Interviewer: The target is a DUF4326 domain-containing protein from Caudoviricetes: MCTVVNKYKVDMNDADIVYIGRGSEWGNPFSHKDGTKAIVQVKTVAEAIQEYRKWLWFQIKSGIVTIDMLKALDGKRLACYCAPNPCHGNIIKQAVRWAKEQK

The starting nanobody, numbered sequentially rather than by an antibody scheme, is: DVQLVESGGGLVQPGGSLRLSCAASGRTSSTKIMGWFRQAPGKEREFIGAILWIGGAAWYALSEKGRFTISRDNSKNTLYLQMNSLRPEDTAVYYCAANLRRTLEIENYAYWGQGTLVTVSS

The two are predicted to dock like this:
Amino acid sequence: MCTVVNKYKVDMNDADIVYIGRGSEWGNPFSHKDGTKAIVQVKTVAEAIQEYRKWLWFQIKSGIVTIDMLKALDGKRLACYCAPNPCHGNIIKQAVRWAKEQK
Amino acid sequence: DVQLVESGGGLVQPGGSLRLSCAASGRTSSTKIMGWFRQAPGKEREFIGAILWIGGAAWYALSEKGRFTISRDNSKNTLYLQMNSLRPEDTAVYYCAANLRRTLEIENYAYWGQGTLVTVSS
């Protein structure tokens, strides 16, 4: 099982840490904030998370994100700035759970 | 390497429409995302939108939503930008770009076309 953790509450040099914030390939390119590094502005945090779900699942369906890539996140601590608040990390967790159920 | 060539730019009246093309060649199989950008005189290059090269899902800058449409033709390795309701503020050099990563940030696009000029003026 993977978990979402706050980047400021863990040692980012630990081998089981995977950064999922902006700049990473797991980052959320959707943001409600003006002047952010997000490429696609949306109106709300909830909308940003909903768009991230579509973004991730299109990549899974198309084969750009493989089942093996998702399984590699199992057992990792997914570090972002948002925990414990709702964030795109929860979408990644759901995708990892799904991938583990596939054969 | 990926080679990109834009075409279809030109002079168009305000309120008009224009379709830009971006022909992709070379090692296109490594490309994850294609994007359209533009650069007006004296301004920074700005994001218009991006498309997953496989599957065809597209996302757009909020300010451009509803006027521009990105599409692609798999059989021709060609990306399109359909621009409607053009305004003088849309005058810029338009670029397509290829990204080998699953990101949208401009610094992650590894390959760029030379650009095609769009002028919106009466």

Designer: Every structure and outcome here is a prediction, with no experimental affinity measurement behind it.

Interviewer: How does the binder fare with R102P+E105D?

Designer: It ranks far worse than the parent sequence, with no reliable pose. Binder R102 normally grips target E25 through a salt bridge and backbone hydrogen bonds, while binder E105 touches target I39. Proline lacks both the charge and a backbone NH, a plausible cause, though the shorter aspartate may contribute.

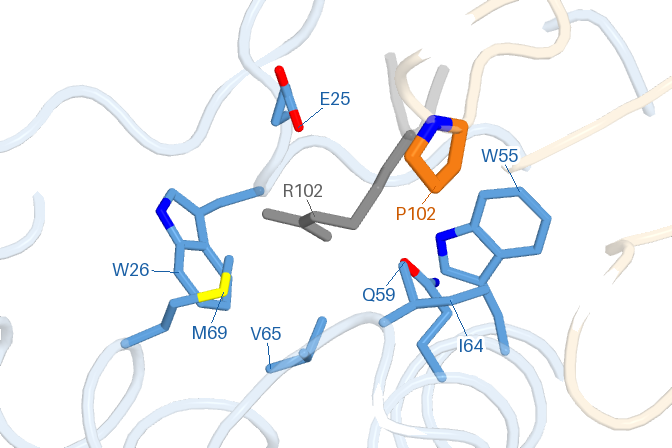
R102P overlaid on the parent pose near target E25 and Q59, with the old side chain gray, the new one orange and target residues blue. Dashes in these pictures mark polar contacts in a single prediction; some don't hold up in repeat predictions, and the text doesn't count them.

Interviewer: What about I33Q?

Designer: That candidate comes out far behind in the prediction. I33, in the binder's CDR1, rests against target W55, and glutamine yields no dependable complex. A polar amide may suit that aromatic surface poorly.

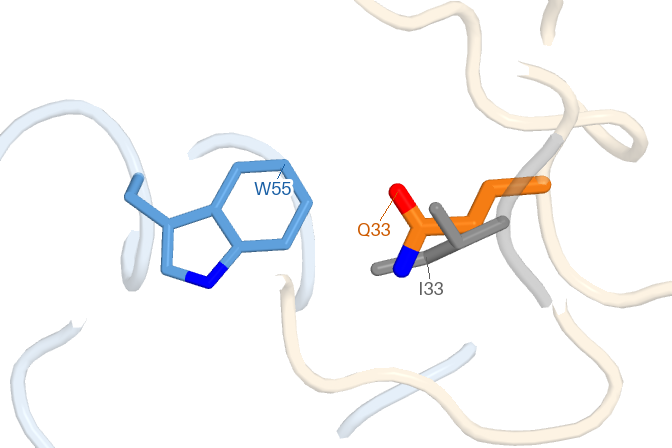
I33Q beside target W55.

Interviewer: And K32F+A57E?

Designer: It ranks far worse. In the parent sequence, K32 meets target I64 and A57 meets target F58. The replacements remove a positive charge and put a negative one near an aromatic ring, but without a trustworthy pose, their effects are unclear.

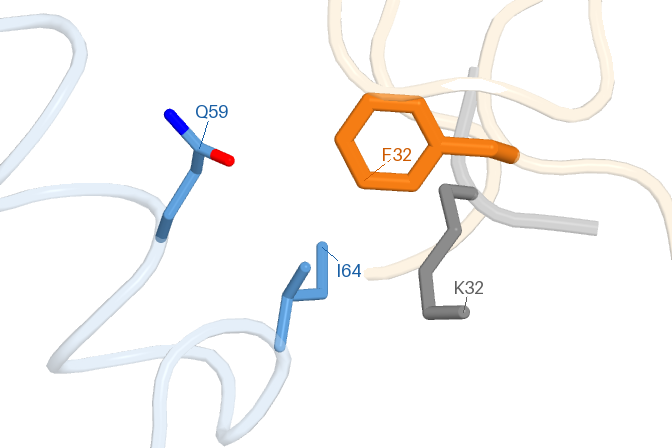
K32F with target Q59 and I64.

Interviewer: What does L104W do?

Designer: It ranks worse. Leucine, in CDR3, lies against target P29, I39 and W55. Tryptophan keeps P29 and W55 and hydrogen-bonds to the target's G27 backbone, but gives up I39. Binder K32, I33 and L52 also lose contacts, suggesting that the large ring shifts the neighboring loops.

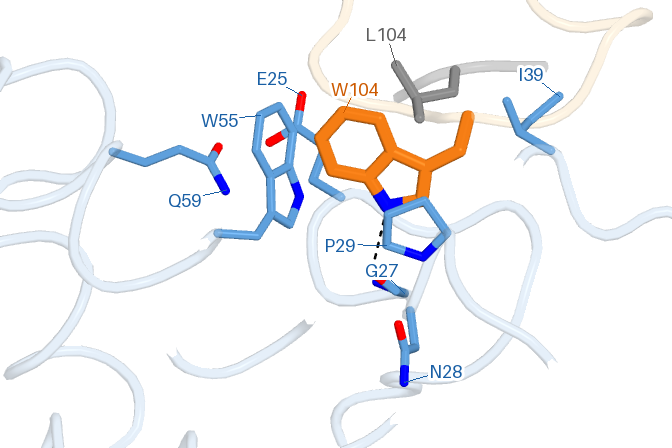
L104W among target G27, P29, I39 and W55.

Interviewer: How about E105P?

Designer: The prediction puts it far behind, with no settled placement. The glutamate's contact with target I39 hardly explains so large a drop, so proline may be distorting the CDR3 backbone.

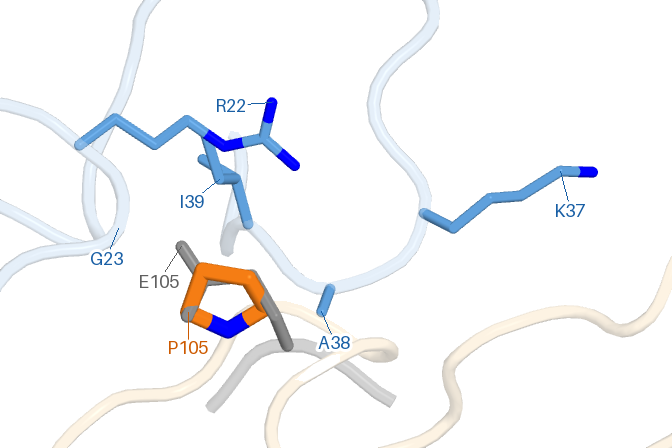
E105P near target R22, G23 and I39.

Interviewer: Where does R102L+L104F land?

Designer: Far behind the parent sequence, and its docking is uncertain. Leucine cannot reproduce the arginine's bonds to target E25 and Q59, while phenylalanine adds bulk where L104 meets target P29 and W55. Either could matter.

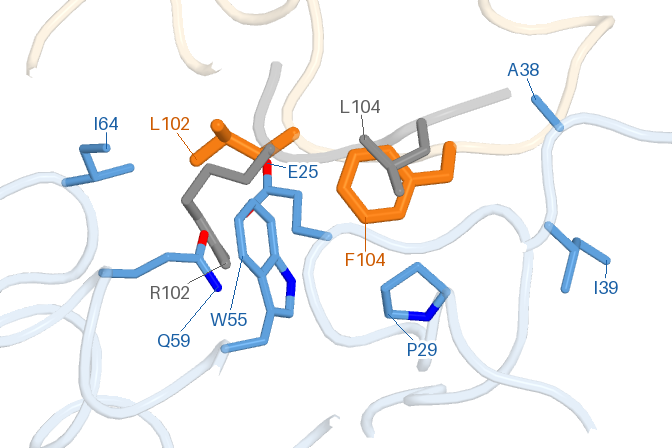
R102L+L104F with target E25, P29, W55 and Q59.

Interviewer: What happens with I54Y+A57E?

Designer: This CDR2 pair ranks worse. Binder I54 only grazes target S62 and I64, and tyrosine finds no lasting contact. Glutamate still touches target F58, as alanine does, and binder L62 gains target V42. These contacts do not clearly explain the decline.

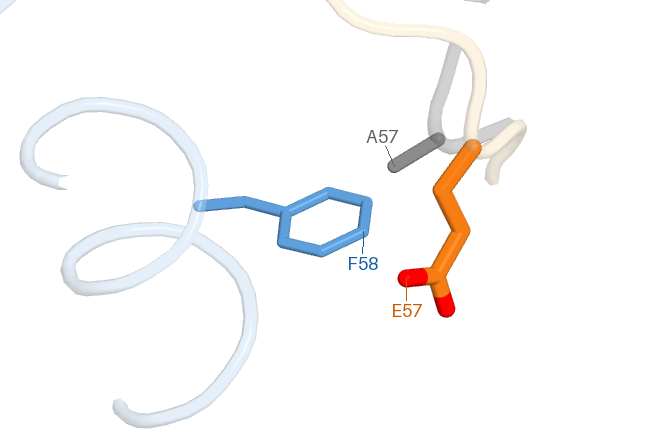
A57E beside target F58.

Interviewer: And W59Y+R102P?

Designer: It ranks far worse and lacks a convincing pose. Binder W59 lies against target F30, W55 and F58 and hydrogen-bonds to target E51. Tyrosine may cover less of that patch, but proline also removes the salt bridge to target E25, so W59Y cannot be judged separately.

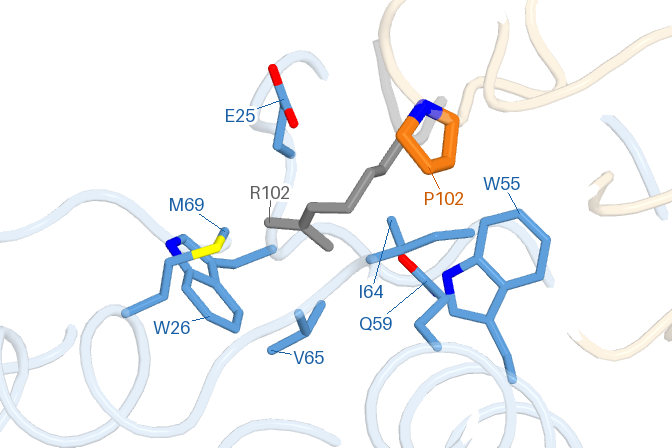
R102P overlaid on the parent pose near target E25, Q59 and I64.

Interviewer: How does R101A+E105S compare?

Designer: It comes out far behind, with no reliable arrangement. Binder R101 forms a salt bridge with target E25 and a hydrogen bond to the target's G23 backbone. Alanine's side chain can do neither, and serine shortens the residue that touches target I39.

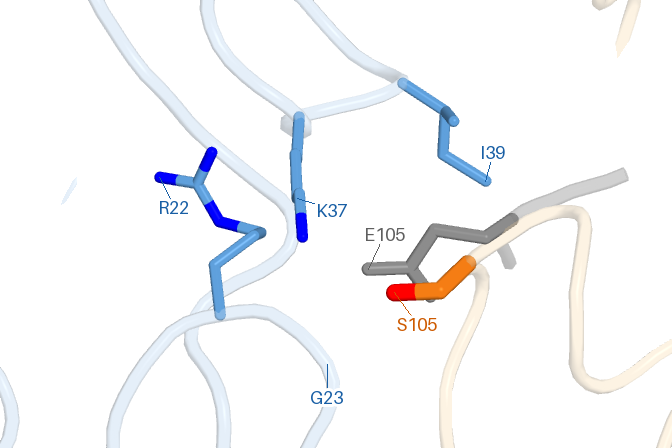
E105S near target R22, G23 and I39.

Interviewer: What of L104D+E105M?

Designer: This candidate ranks far worse and cannot be placed confidently. Both original residues touch target I39. Aspartate brings charge to a nonpolar patch, while methionine removes the charge next door.

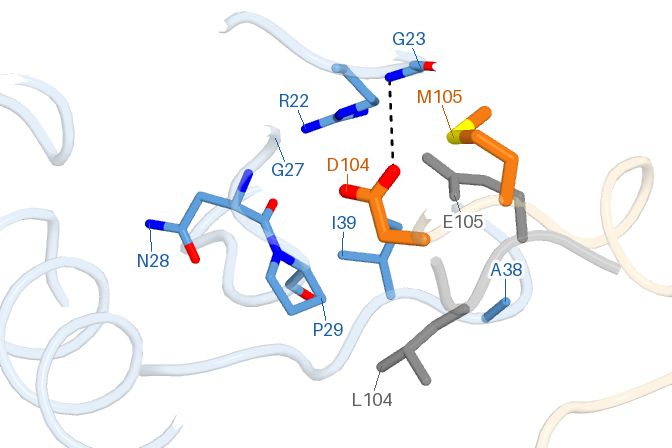
L104D+E105M with target R22, P29 and I39.

Interviewer: And L104D alone?

Designer: It also ranks far worse, with no clear pose, so this replacement is enough to do the damage. Target P29, I39 and W55 probably offer a short carboxylate little compensation for shedding its water.

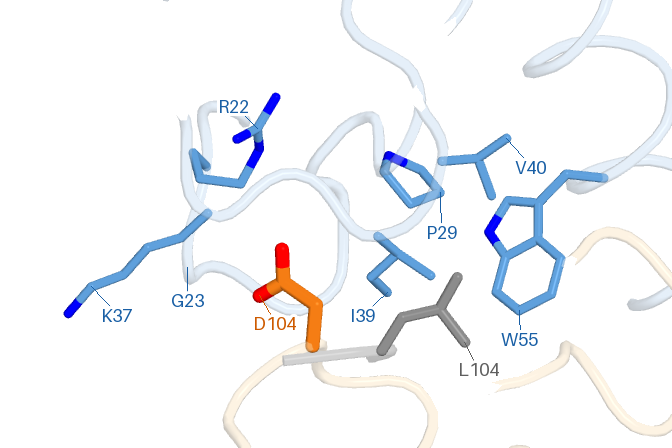
L104D among target P29, I39 and W55.

Interviewer: What does R101H give?

Designer: A candidate far behind in the prediction, with uncertain geometry. Histidine is shorter than arginine and mostly neutral, so it probably cannot maintain the salt bridge to target E25.

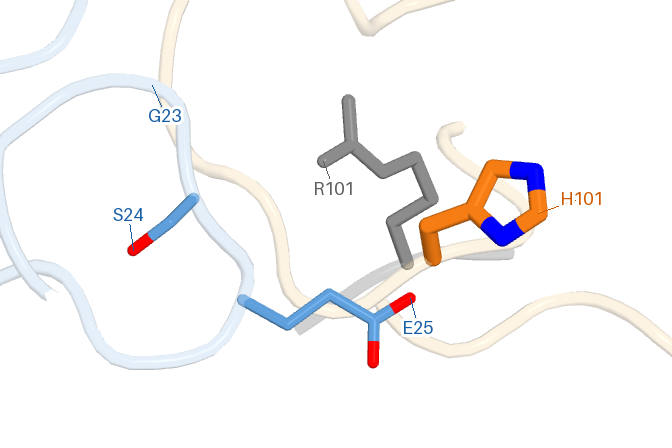
R101H beside target G23, S24 and E25.

Interviewer: How about R102K+T103V?

Designer: It ranks far worse, without a dependable complex. Both parent residues contact target E25. Lysine keeps the charge but lacks arginine's broad hydrogen-bonding group, and valine removes threonine's hydroxyl. Preserving charge is not enough for this pair.

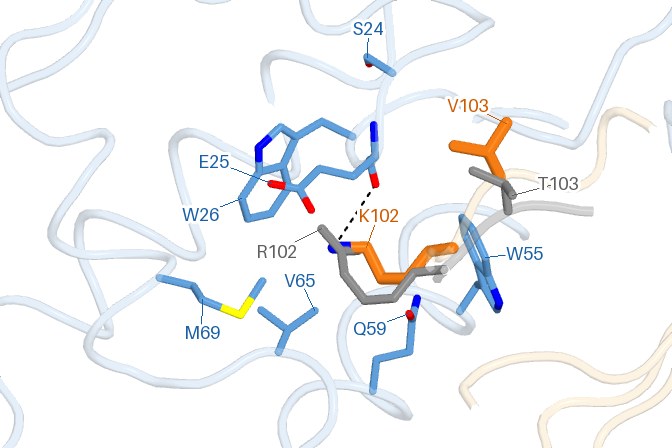
R102K+T103V near target S24, E25 and Q59.

Interviewer: What happens with W59M+L104Y?

Designer: It comes out ahead in the prediction and becomes the parent sequence. Methionine keeps target F30 and W55, trading F58 and the E51 hydrogen bond for P29 and V40. Tyrosine keeps target P29 and W55, loses I39 and adds a hydrogen bond to W55.

Elsewhere, binder F47 gains target K37 and A38, and binder L52 picks up target W55 as binder I33 leaves it. Binder R101 loses its bond to target G23. Flexible methionine may make room for the tyrosine, but neither replacement can take the credit alone.

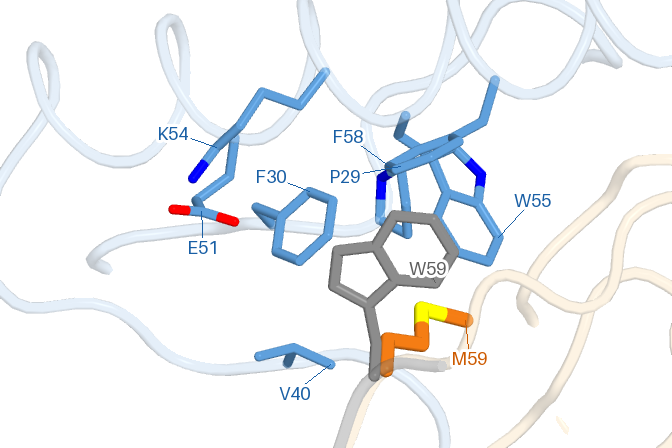
W59M among target P29, F30, V40 and W55.

Interviewer: Where does A57R land?

Designer: It ranks better than the new parent sequence and is carried forward. Arginine touches target W55 and F58, just as alanine now does. Its long, positive side chain may suit those rings, which would fit the poorer results of both candidates containing A57E, although each carries another replacement.

Binder L52 and I54 also gain target I64 as binder K32 loses it, and binder E105 adds a hydrogen bond to the target's G23 backbone, so the benefit may be partly indirect.

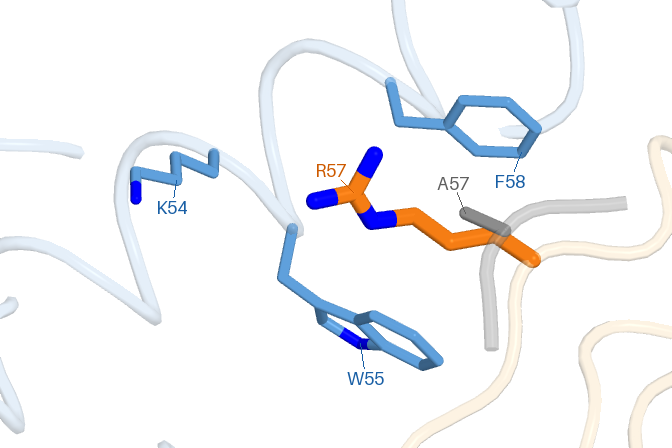
A57R beside target K54, W55 and F58.

Interviewer: What about Y104L+E105D?

Designer: It ranks far worse, with no trustworthy pose. Leucine cannot make the tyrosine's hydrogen bond to target W55, and aspartate may fall short of target R22 and G23, which E105 now reaches. The starting design docks with leucine, casting some suspicion on E105D, though the surroundings have changed.

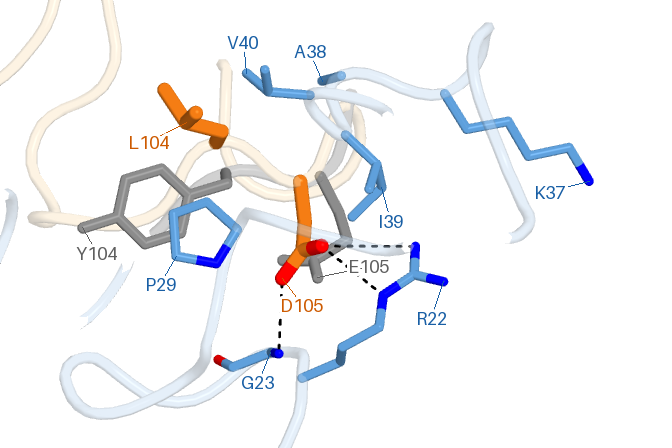
Y104L+E105D near target R22, G23 and P29.

Interviewer: And Y104E?

Designer: The prediction leaves it far behind, its placement unresolved. A carboxylate replaces the ring lying against target P29 and W55. As with aspartate, this patch seems to disfavor negative charge.

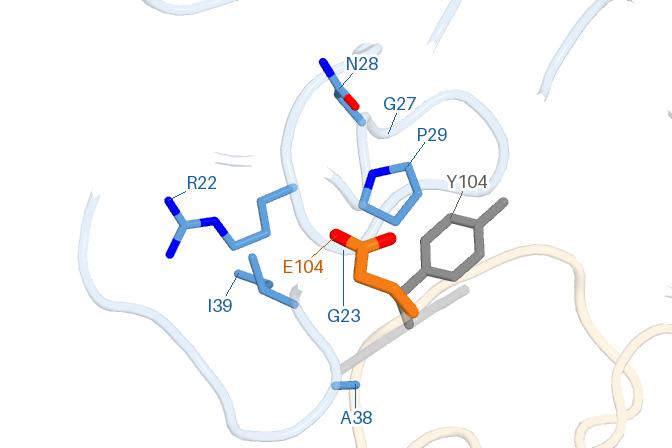
Y104E with target G27, P29 and I39.

Interviewer: How does R102G fare?

Designer: Far worse than the parent sequence, and no clear complex emerges. Glycine removes the side chain that reaches target E25, Q59 and I64, and may loosen the loop. This single replacement supports the idea that R102 is an anchor.

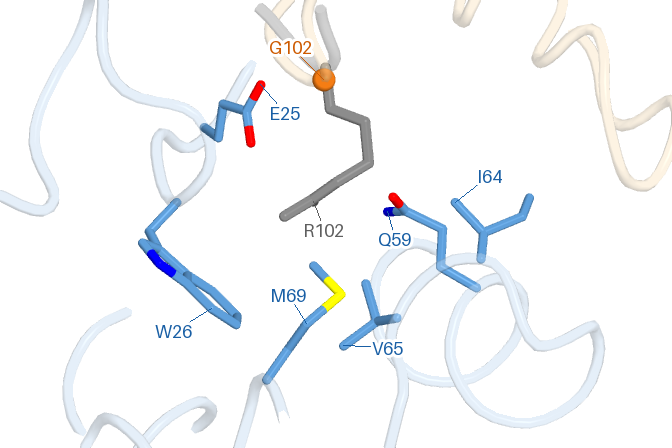
R102G overlaid on the parent pose near target E25, Q59 and I64.

Interviewer: What does M59I+Y104S do?

Designer: It comes out behind. Isoleucine touches the same target residues as methionine, whereas serine keeps P29 but loses W55. Binder R57 also loses target W55, and binder E105 its bond to target G23. That points toward the missing tyrosine, without isolating it.

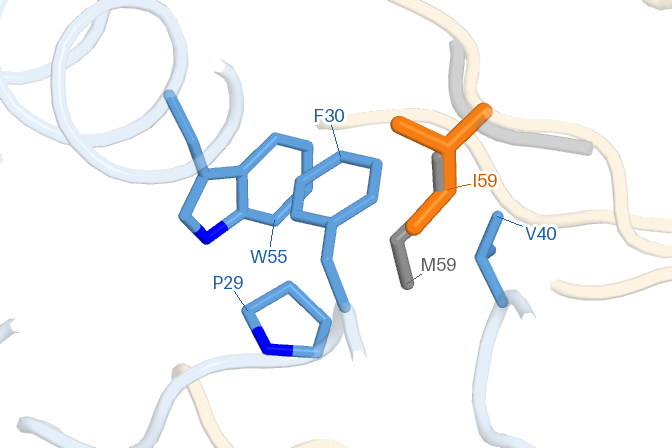
M59I among target P29, F30, V40 and W55.

Interviewer: Which design is best overall?

Designer: The one carrying A57R+W59M+L104Y. It ranks far better than the start, with a moderately confident predicted interface. Its sequence is: DVQLVESGGGLVQPGGSLRLSCAASGRTSSTKIMGWFRQAPGKEREFIGAILWIGGRAMYALSEKGRFTISRDNSKNTLYLQMNSLRPEDTAVYYCAANLRRTYEIENYAYWGQGTLVTVSS

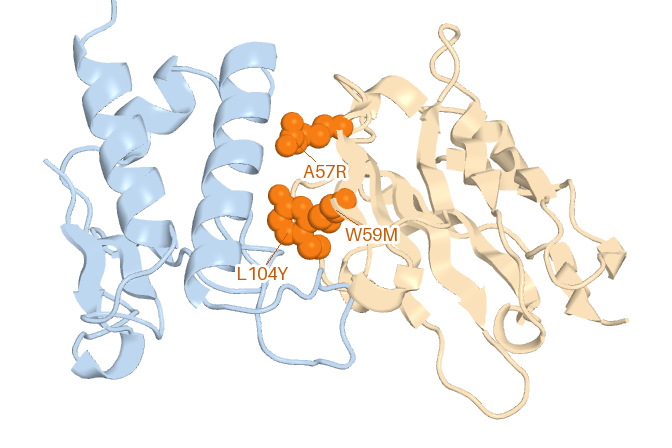
The final complex, with the target pale blue, the binder pale orange and the A57R, W59M and L104Y side chains as orange spheres.

Interviewer: What does this target want from a binder?

Designer: The predictions favor arginines at binder positions 101 and 102, both paired with target E25. Against the nonpolar surface around target P29, W55 and F58, they favor a long positive side chain at 57 and flexible methionine at 59 together with hydrogen-bonding, aromatic tyrosine at 104, supported by hydrophobic L52. They also favor keeping glutamate at 105, beside target R22 and G23.

They disfavor replacing either CDR3 arginine or putting an acid at 104. In the starting background, they also count against tryptophan at 104, proline at 105 and glutamine at 33.